Interviewer: The starting design is a 66-residue minibinder against a carrier domain-containing protein.

Target: MPENAELRKVADFLATQPAAAEVTYDDLTRAKTREELGISSLNMILILVNYLKEHTGGTVALKPEWVSRLNDVEGILSVFREIDRESRTAASA

Starting design: MSPKIKKLERILRLLEKHLETLKKKLKETEDEEERKEIARQIDNTEAAIEDIRAHIRRLKEEEEEQ

Modelled complex:
């Protein structure tokens, strides 16, 4: 019943990405793995790079340790959350 | 060279450096649970590197066929 604002933000961004355009908010609530979302590992990495550019203006660089966290939905969400956190830290420095 | 290939090569270099760091960390780690986690990260990083290399190869081949 309660909608998750962070999850909706991620779903809205994924909707702008050709490789993830079919993924919905409901899919993110139900799926456990990236594969259930129909997103290849390569495309998920590219989606992250696009998010970094659009969300942070390029002030936050891709961290390679995020790659190991992209196989499940909770990992994906945690990476998006961490990028948002890093964006605030980078802007303050 | 195409901008997409340049972007992928930059990501590839980043992941190759990360893989090197992980392998060094594994050598220095004695705890069994930590070693298992580092090994998993190595496997995931190697898989991503292979995917990116294969994609770059496909893009270069497409350019030559045109």
């Amino acid at each position: 019943m309660p909608e998750n604002a962070e999850l909706r933000k991620v779903a809205d961004f994924l909707a702008t990405q050709p490789a993830a355009a079919e993924v919905t908010y409901d899919d993110l609530t139900r799926a456990k793995t990236r594969e259930e979302l129909g997103i290849s590992s390569l495309n998920m990495i590219l989606i992250l790079v696009n998010y970094l550019k659009e969300h942070t203006g390029g002030t936050v660089a891709l961290k390679p340790e995020w790659v190991s966290r992209l196989n499940d939905v909770e990992g994906i969400l945690s990476v998006f959350r961490e990028i948002d956190r890093e964006s605030r830290t980078a802007a303050s420095a | 060279m195409s901008p997409k290939i340049k972007k992928l090569e930059r990501i590839l270099r980043l992941l190759e450096k990360h893989l090197e760091t992980l392998k060094k960390k594994l050598k220095e780690t004695e705890d069994e649970e930590e070693r298992k986690e580092i090994a998993r990260q190595i496997d995931n990083t190697e898989a991503a590197i292979e995917d990116i290399r294969a994609h770059i190869r496909r893009l270069k081949e497409e350019e030559e066929e045109q």

How does it sit?

Designer: The model finds no reliable placement for it. All structures and binding effects here are inferred by computation, not observed.

Interviewer: Call the best design so far the parent, and take every mutation as the binder's. What does R40L/I52L do?

Designer: Neither residue, both in helix 2, has a dependable contact to start with. The candidate is less likely to bind, by the model. It too lacks a settled pose, so contacts cannot say why. The parent stays.

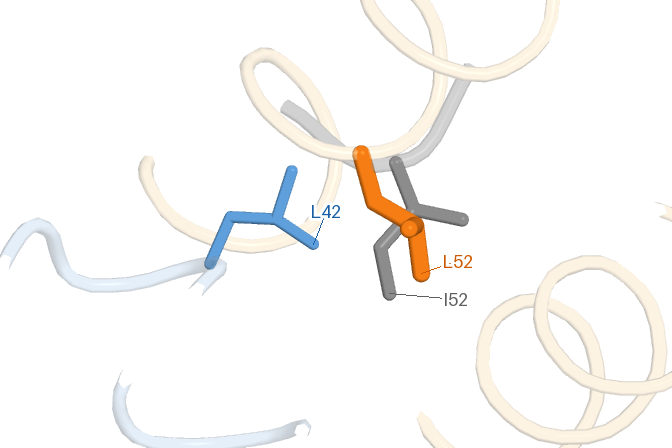
I52L near target L42, with the old side chain gray, the new one orange and the target blue. These views use one predicted model apiece and draw its polar contacts as dashes; the description keeps to bonds found in a majority of the models.

Interviewer: And A47E/D51E, on the same helix?

Designer: A47 and D51 have no assignable partners either. Predicted affinity increases, and this becomes the parent. A pose emerges: E47 forms a salt bridge with target R34, though near the like-charged target E35. E51 rests against target S41 and L42 and hydrogen-bonds to their backbone. They begin a helix, where free amide groups suit a carboxylate, and glutamate may reach them better than the shorter aspartate.

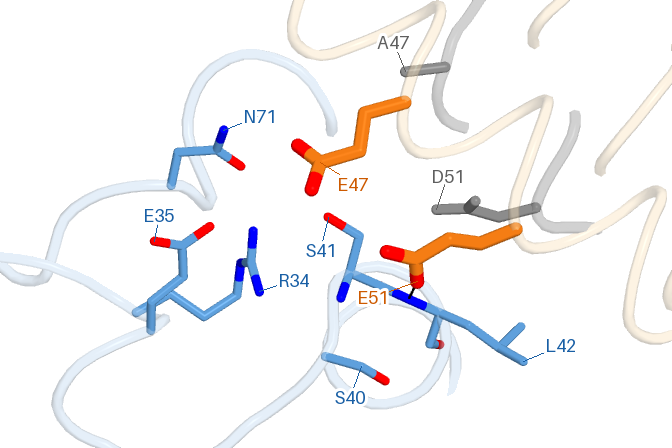
A47E/D51E with target R34, E35, S41 and L42.

Interviewer: What about L8V/E47Y?

Designer: L8, in helix 1, grazes target L42 and L46, while E47 pairs with target R34. The candidate is far less likely to bind, by the model, and is dropped. It has no clear pose, perhaps because tyrosine cannot keep the salt bridge, though the smaller valine may contribute.

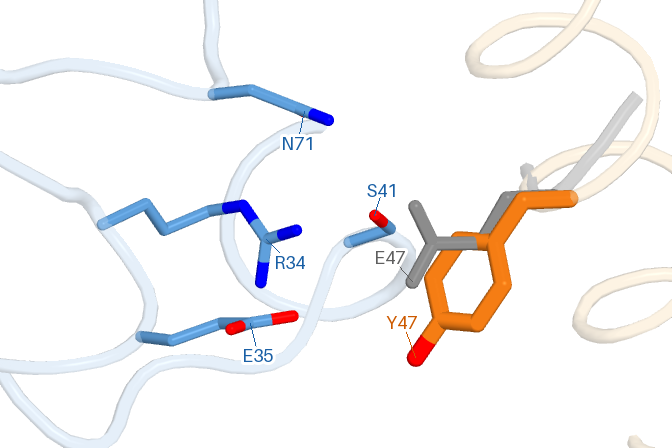
E47Y laid onto the parent's pose, with target R34, E35, S41 and N71.

Interviewer: K7R/L15R, both in helix 1?

Designer: K7 brushes target V49 and N50, and L15 nestles against target P64 and V67. Predicted affinity decreases sharply, so the parent stays. The placement becomes uncertain, plausibly because a charged arginine at 15 suits that nonpolar patch poorly.

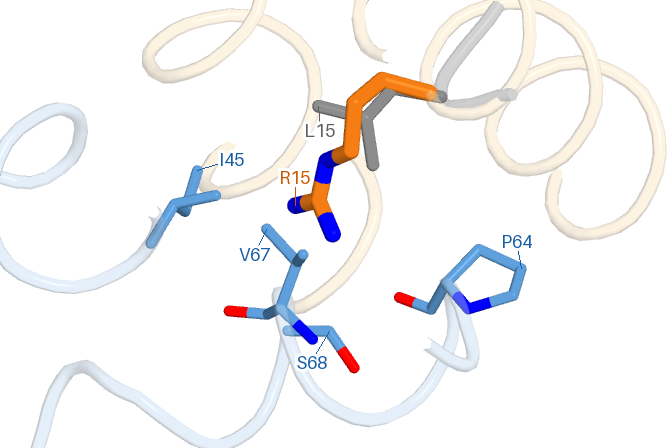
L15R laid onto the parent's pose, with target I45, P64, V67 and S68.

Interviewer: How does L15F/A48K fare?

Designer: L15 covers that same patch, and A48, in helix 2, lightly meets target S41, I45 and V67. The candidate is predicted to bind much more weakly and is discarded. No dependable pose remains. Both replacements are larger, so either could crowd the interface.

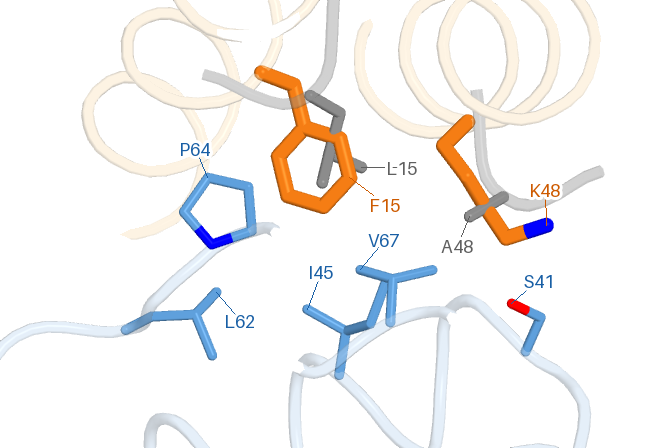
L15F/A48K with target S41, I45, L62, P64 and V67.

Interviewer: And L14W/N44S?

Designer: L14, in helix 1, lies against target L62 and P64. N44, in helix 2, hydrogen-bonds to target N71 and the backbone of target S68. The modelled interface deteriorates greatly, and neither mutation is kept. The binder loses its defined position, possibly through tryptophan's bulk, though serine's share cannot be separated.

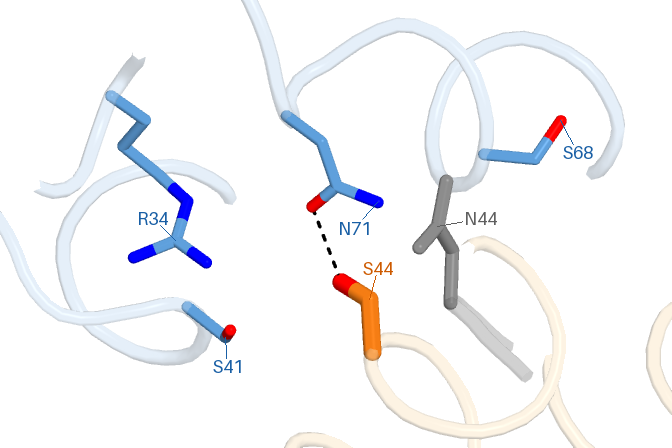
N44S with target R34, S41, S68 and N71.

Interviewer: What happens with E51S/H55T?

Designer: E51 holds the backbone of target S41 and L42, and H55, a turn further along, leans on target L42. Predicted affinity decreases steeply, leaving the parent in place. The pose is unresolved; serine probably lacks the reach and charge to replace glutamate.

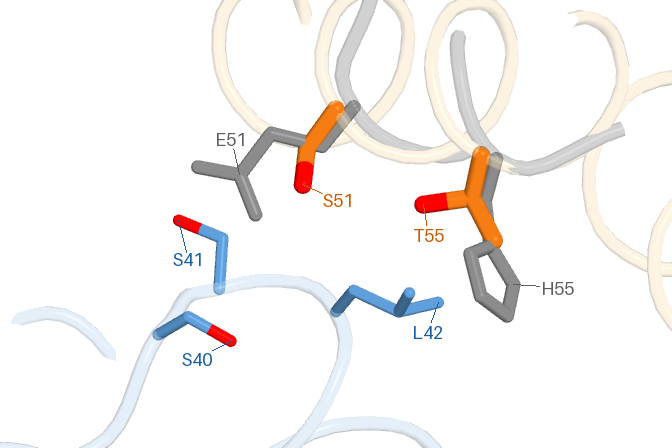
E51S/H55T with target S40, S41 and L42.

Interviewer: And E51A alone?

Designer: E51 starts with those same backbone bonds. By the model, the candidate is far less likely to bind, and it is set aside. This single change erases the reliable pose, suggesting that the carboxylate anchors the binder at the start of the target helix.

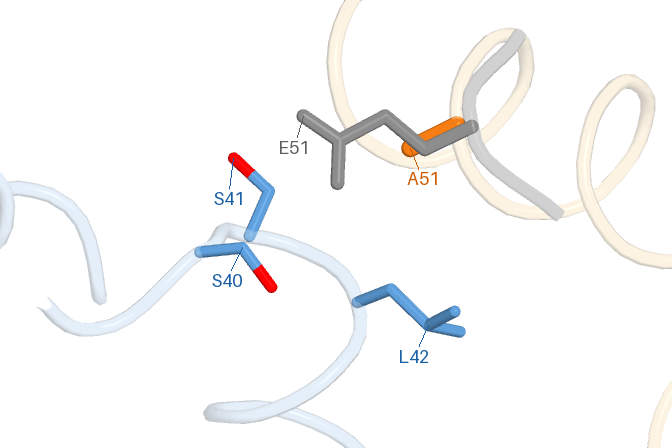
E51A with target S40, S41 and L42.

Interviewer: What of E47R/H55L?

Designer: E47 bridges to target R34, and H55 contacts target L42. The candidate is predicted to bind far more weakly, so the parent stands. No placement is convincing. Arginine facing arginine would turn attraction into repulsion, a likely cause, although H55L comes with it.

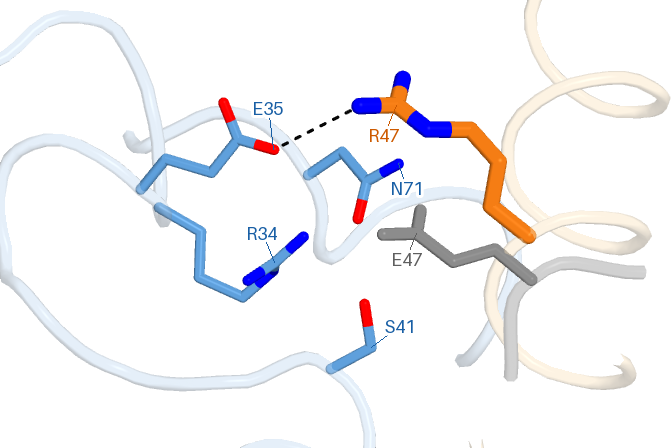
E47R with target R34, E35, S41 and N71.

Interviewer: H18Y, in helix 1?

Designer: H18 sits against target P64 and E65. The modelled interface improves, and H18Y joins the parent. Tyrosine keeps both partners, while binder I11 gains packing against target L62. The larger ring probably covers the proline better and may settle the helix against the target.

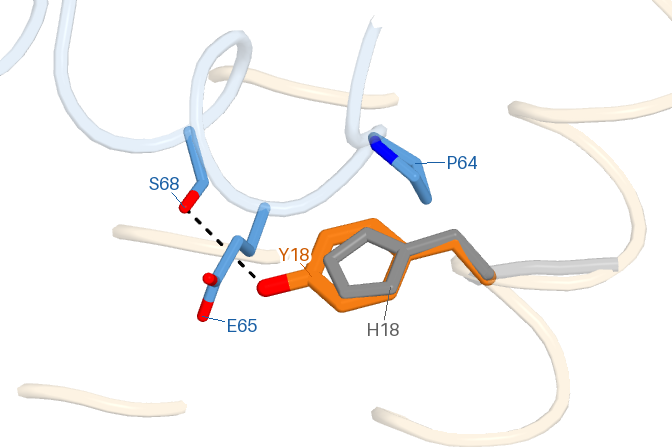
H18Y with target P64, E65 and S68.

Interviewer: How about L14E/N44S?

Designer: In this parent, L14 rests on target P64, and N44 contacts target S68 and N71, bonding to the former's backbone. Predicted affinity decreases greatly, and both are dropped. E14 only skims the proline. S44 still touches target S68 and bonds to target N71, while binder R40 takes up a backbone bond to target S68. Binder E47 loses its packing with target S41. Putting a charge beside the nonpolar patch may be the cost, but neither mutation is isolated.

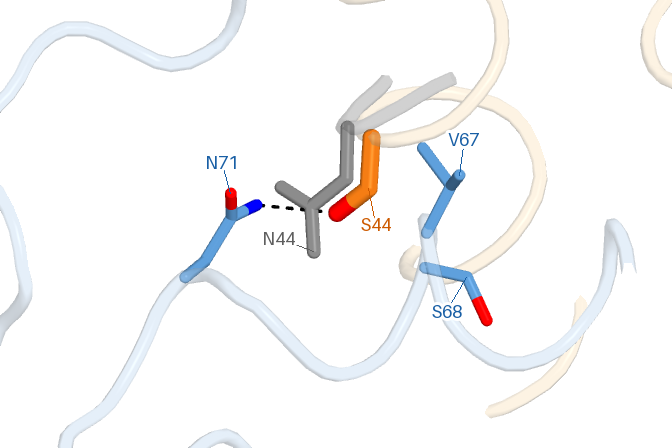
N44S with target V67, S68 and N71.

Interviewer: And R40L/I52V?

Designer: R40 just reaches target D72, and I52 grazes target L42 and I45. The candidate is predicted to bind much more weakly and is not kept. L40 has no lasting partner, while V52 retains both light contacts. Such small contact changes do not explain so large a loss.

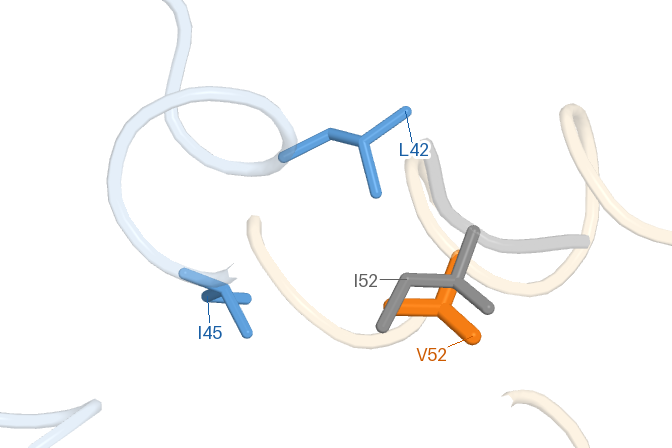
I52V with target L42 and I45.

Interviewer: What about R40L/H55A?

Designer: R40 again brushes target D72, and H55 lies on target L42. The modelled interface deteriorates, so the parent stays. L40 makes no steady contact, and A55 scarcely reaches the leucine. Lost charge attraction at 40 or thinner packing at 55 could be responsible.

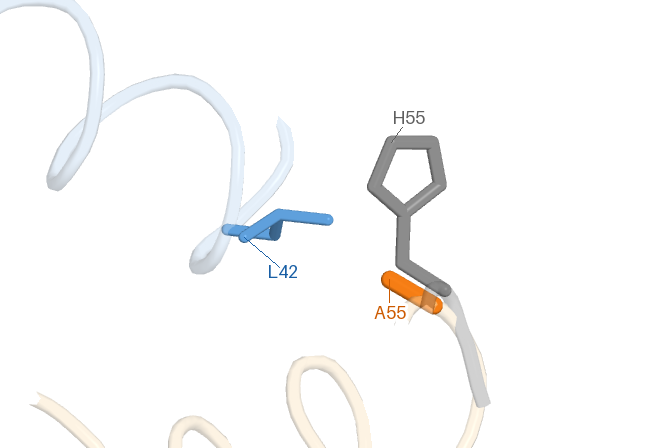
H55A with target L42.

Interviewer: Q41K/T45V, in helix 2?

Designer: Q41 presses against target S68, which T45 touches only faintly. The candidate is predicted to bind more tightly and becomes the parent. K41 and V45 both pack against that serine, although binder L14 loses its packing with target P64. Valine may fit more snugly, and lysine may suit the nearby acidic surface; the credit cannot be divided.

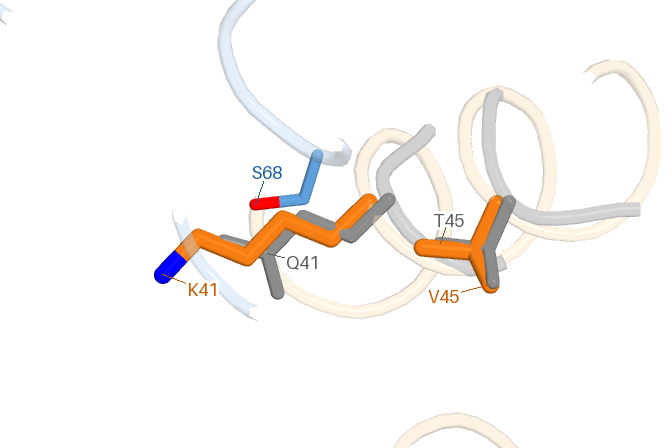
Q41K/T45V with target S68.

Interviewer: And K4R/E30S?

Designer: K4, in helix 1, and E30, in a loop, have no consistent target partners. Predicted affinity is about the same, and the parent is retained. The new residues find no partners either, which probably explains it.

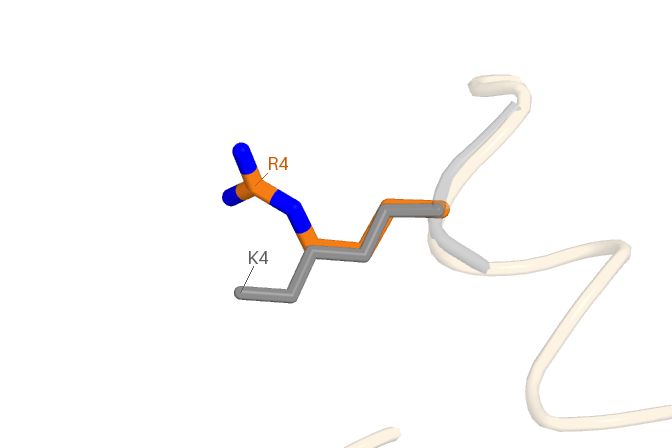
K4R, with no target residue close enough to draw.

Interviewer: What does K7L/H55E do?

Designer: K7 skims target V49, and H55 rests on target L42. Predicted affinity increases, and both are carried forward. L7 lightly touches target L46 and V49, and E55 keeps the contact with target L42. Leucine plausibly suits those nonpolar neighbours better than lysine, while glutamate may be favored near the positive end of the target helix. Either could supply the gain.

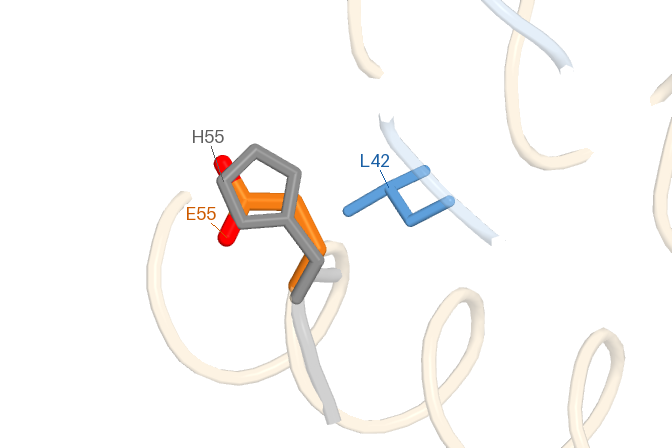
H55E with target L42.

Interviewer: And Y18F/N44A?

Designer: Y18 covers target P64 and E65, and N44 hydrogen-bonds to target S68 and N71. The candidate is about as likely to bind, by the model, so the parent stays. F18 keeps both partners. A44 packs against target S68 without the hydrogen bonds, and binder E47 loses its bond to target N71. Those bonds and the tyrosine hydroxyl seem dispensable, unless the mutations offset each other.

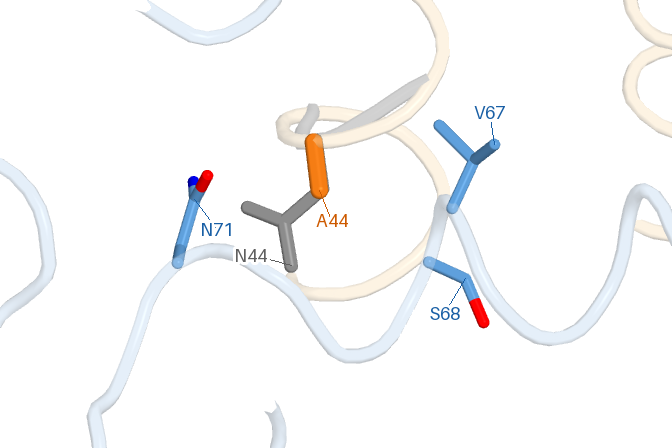
N44A with target V67, S68 and N71.

Interviewer: Which design is best overall?

Designer: The one carrying K7L/H18Y/Q41K/T45V/A47E/D51E/H55E. It is predicted to bind far more tightly than the start, with a confidently modelled interface.

Final design: MSPKIKLLERILRLLEKYLETLKKKLKETEDEEERKEIARKIDNVEEAIEEIRAEIRRLKEEEEEQ

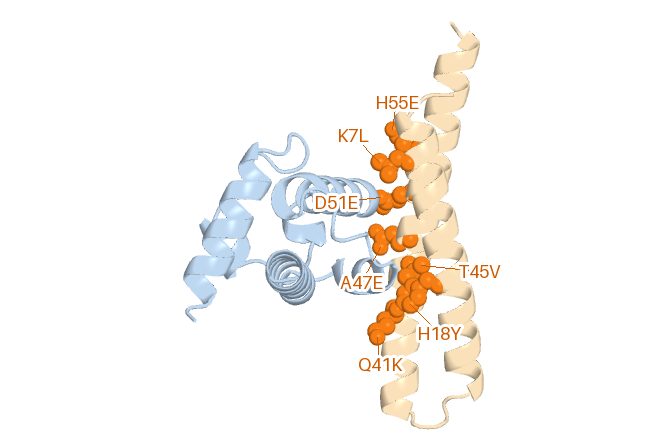
The final complex, with the target pale blue, the binder pale orange and side chains that differ from the start as orange spheres.

Interviewer: So what does this target want from a binder?

Designer: The predictions most clearly favor glutamate at binder position 51, bonding to the backbone of target S41 and L42, and tyrosine at 18 over target P64 and E65, where phenylalanine may also serve. Both positions have support from single mutations.

The remaining preferences come from paired changes and modelled contacts. They favor glutamate at 47 facing target R34, and aliphatic side chains at 11, against target I45 and L62, and at 15, against target P64 and V67. Binder K41, N44 and V45 gather around target S68, where packing may matter more than hydrogen bonding. Leucine at 7 and glutamate at 55 are favored together.

The predictions argue against shortening 51 and, less certainly, against removing the acid at 47, adding charge or bulk at 14, 15 or 48, or exchanging binder R40 for leucine.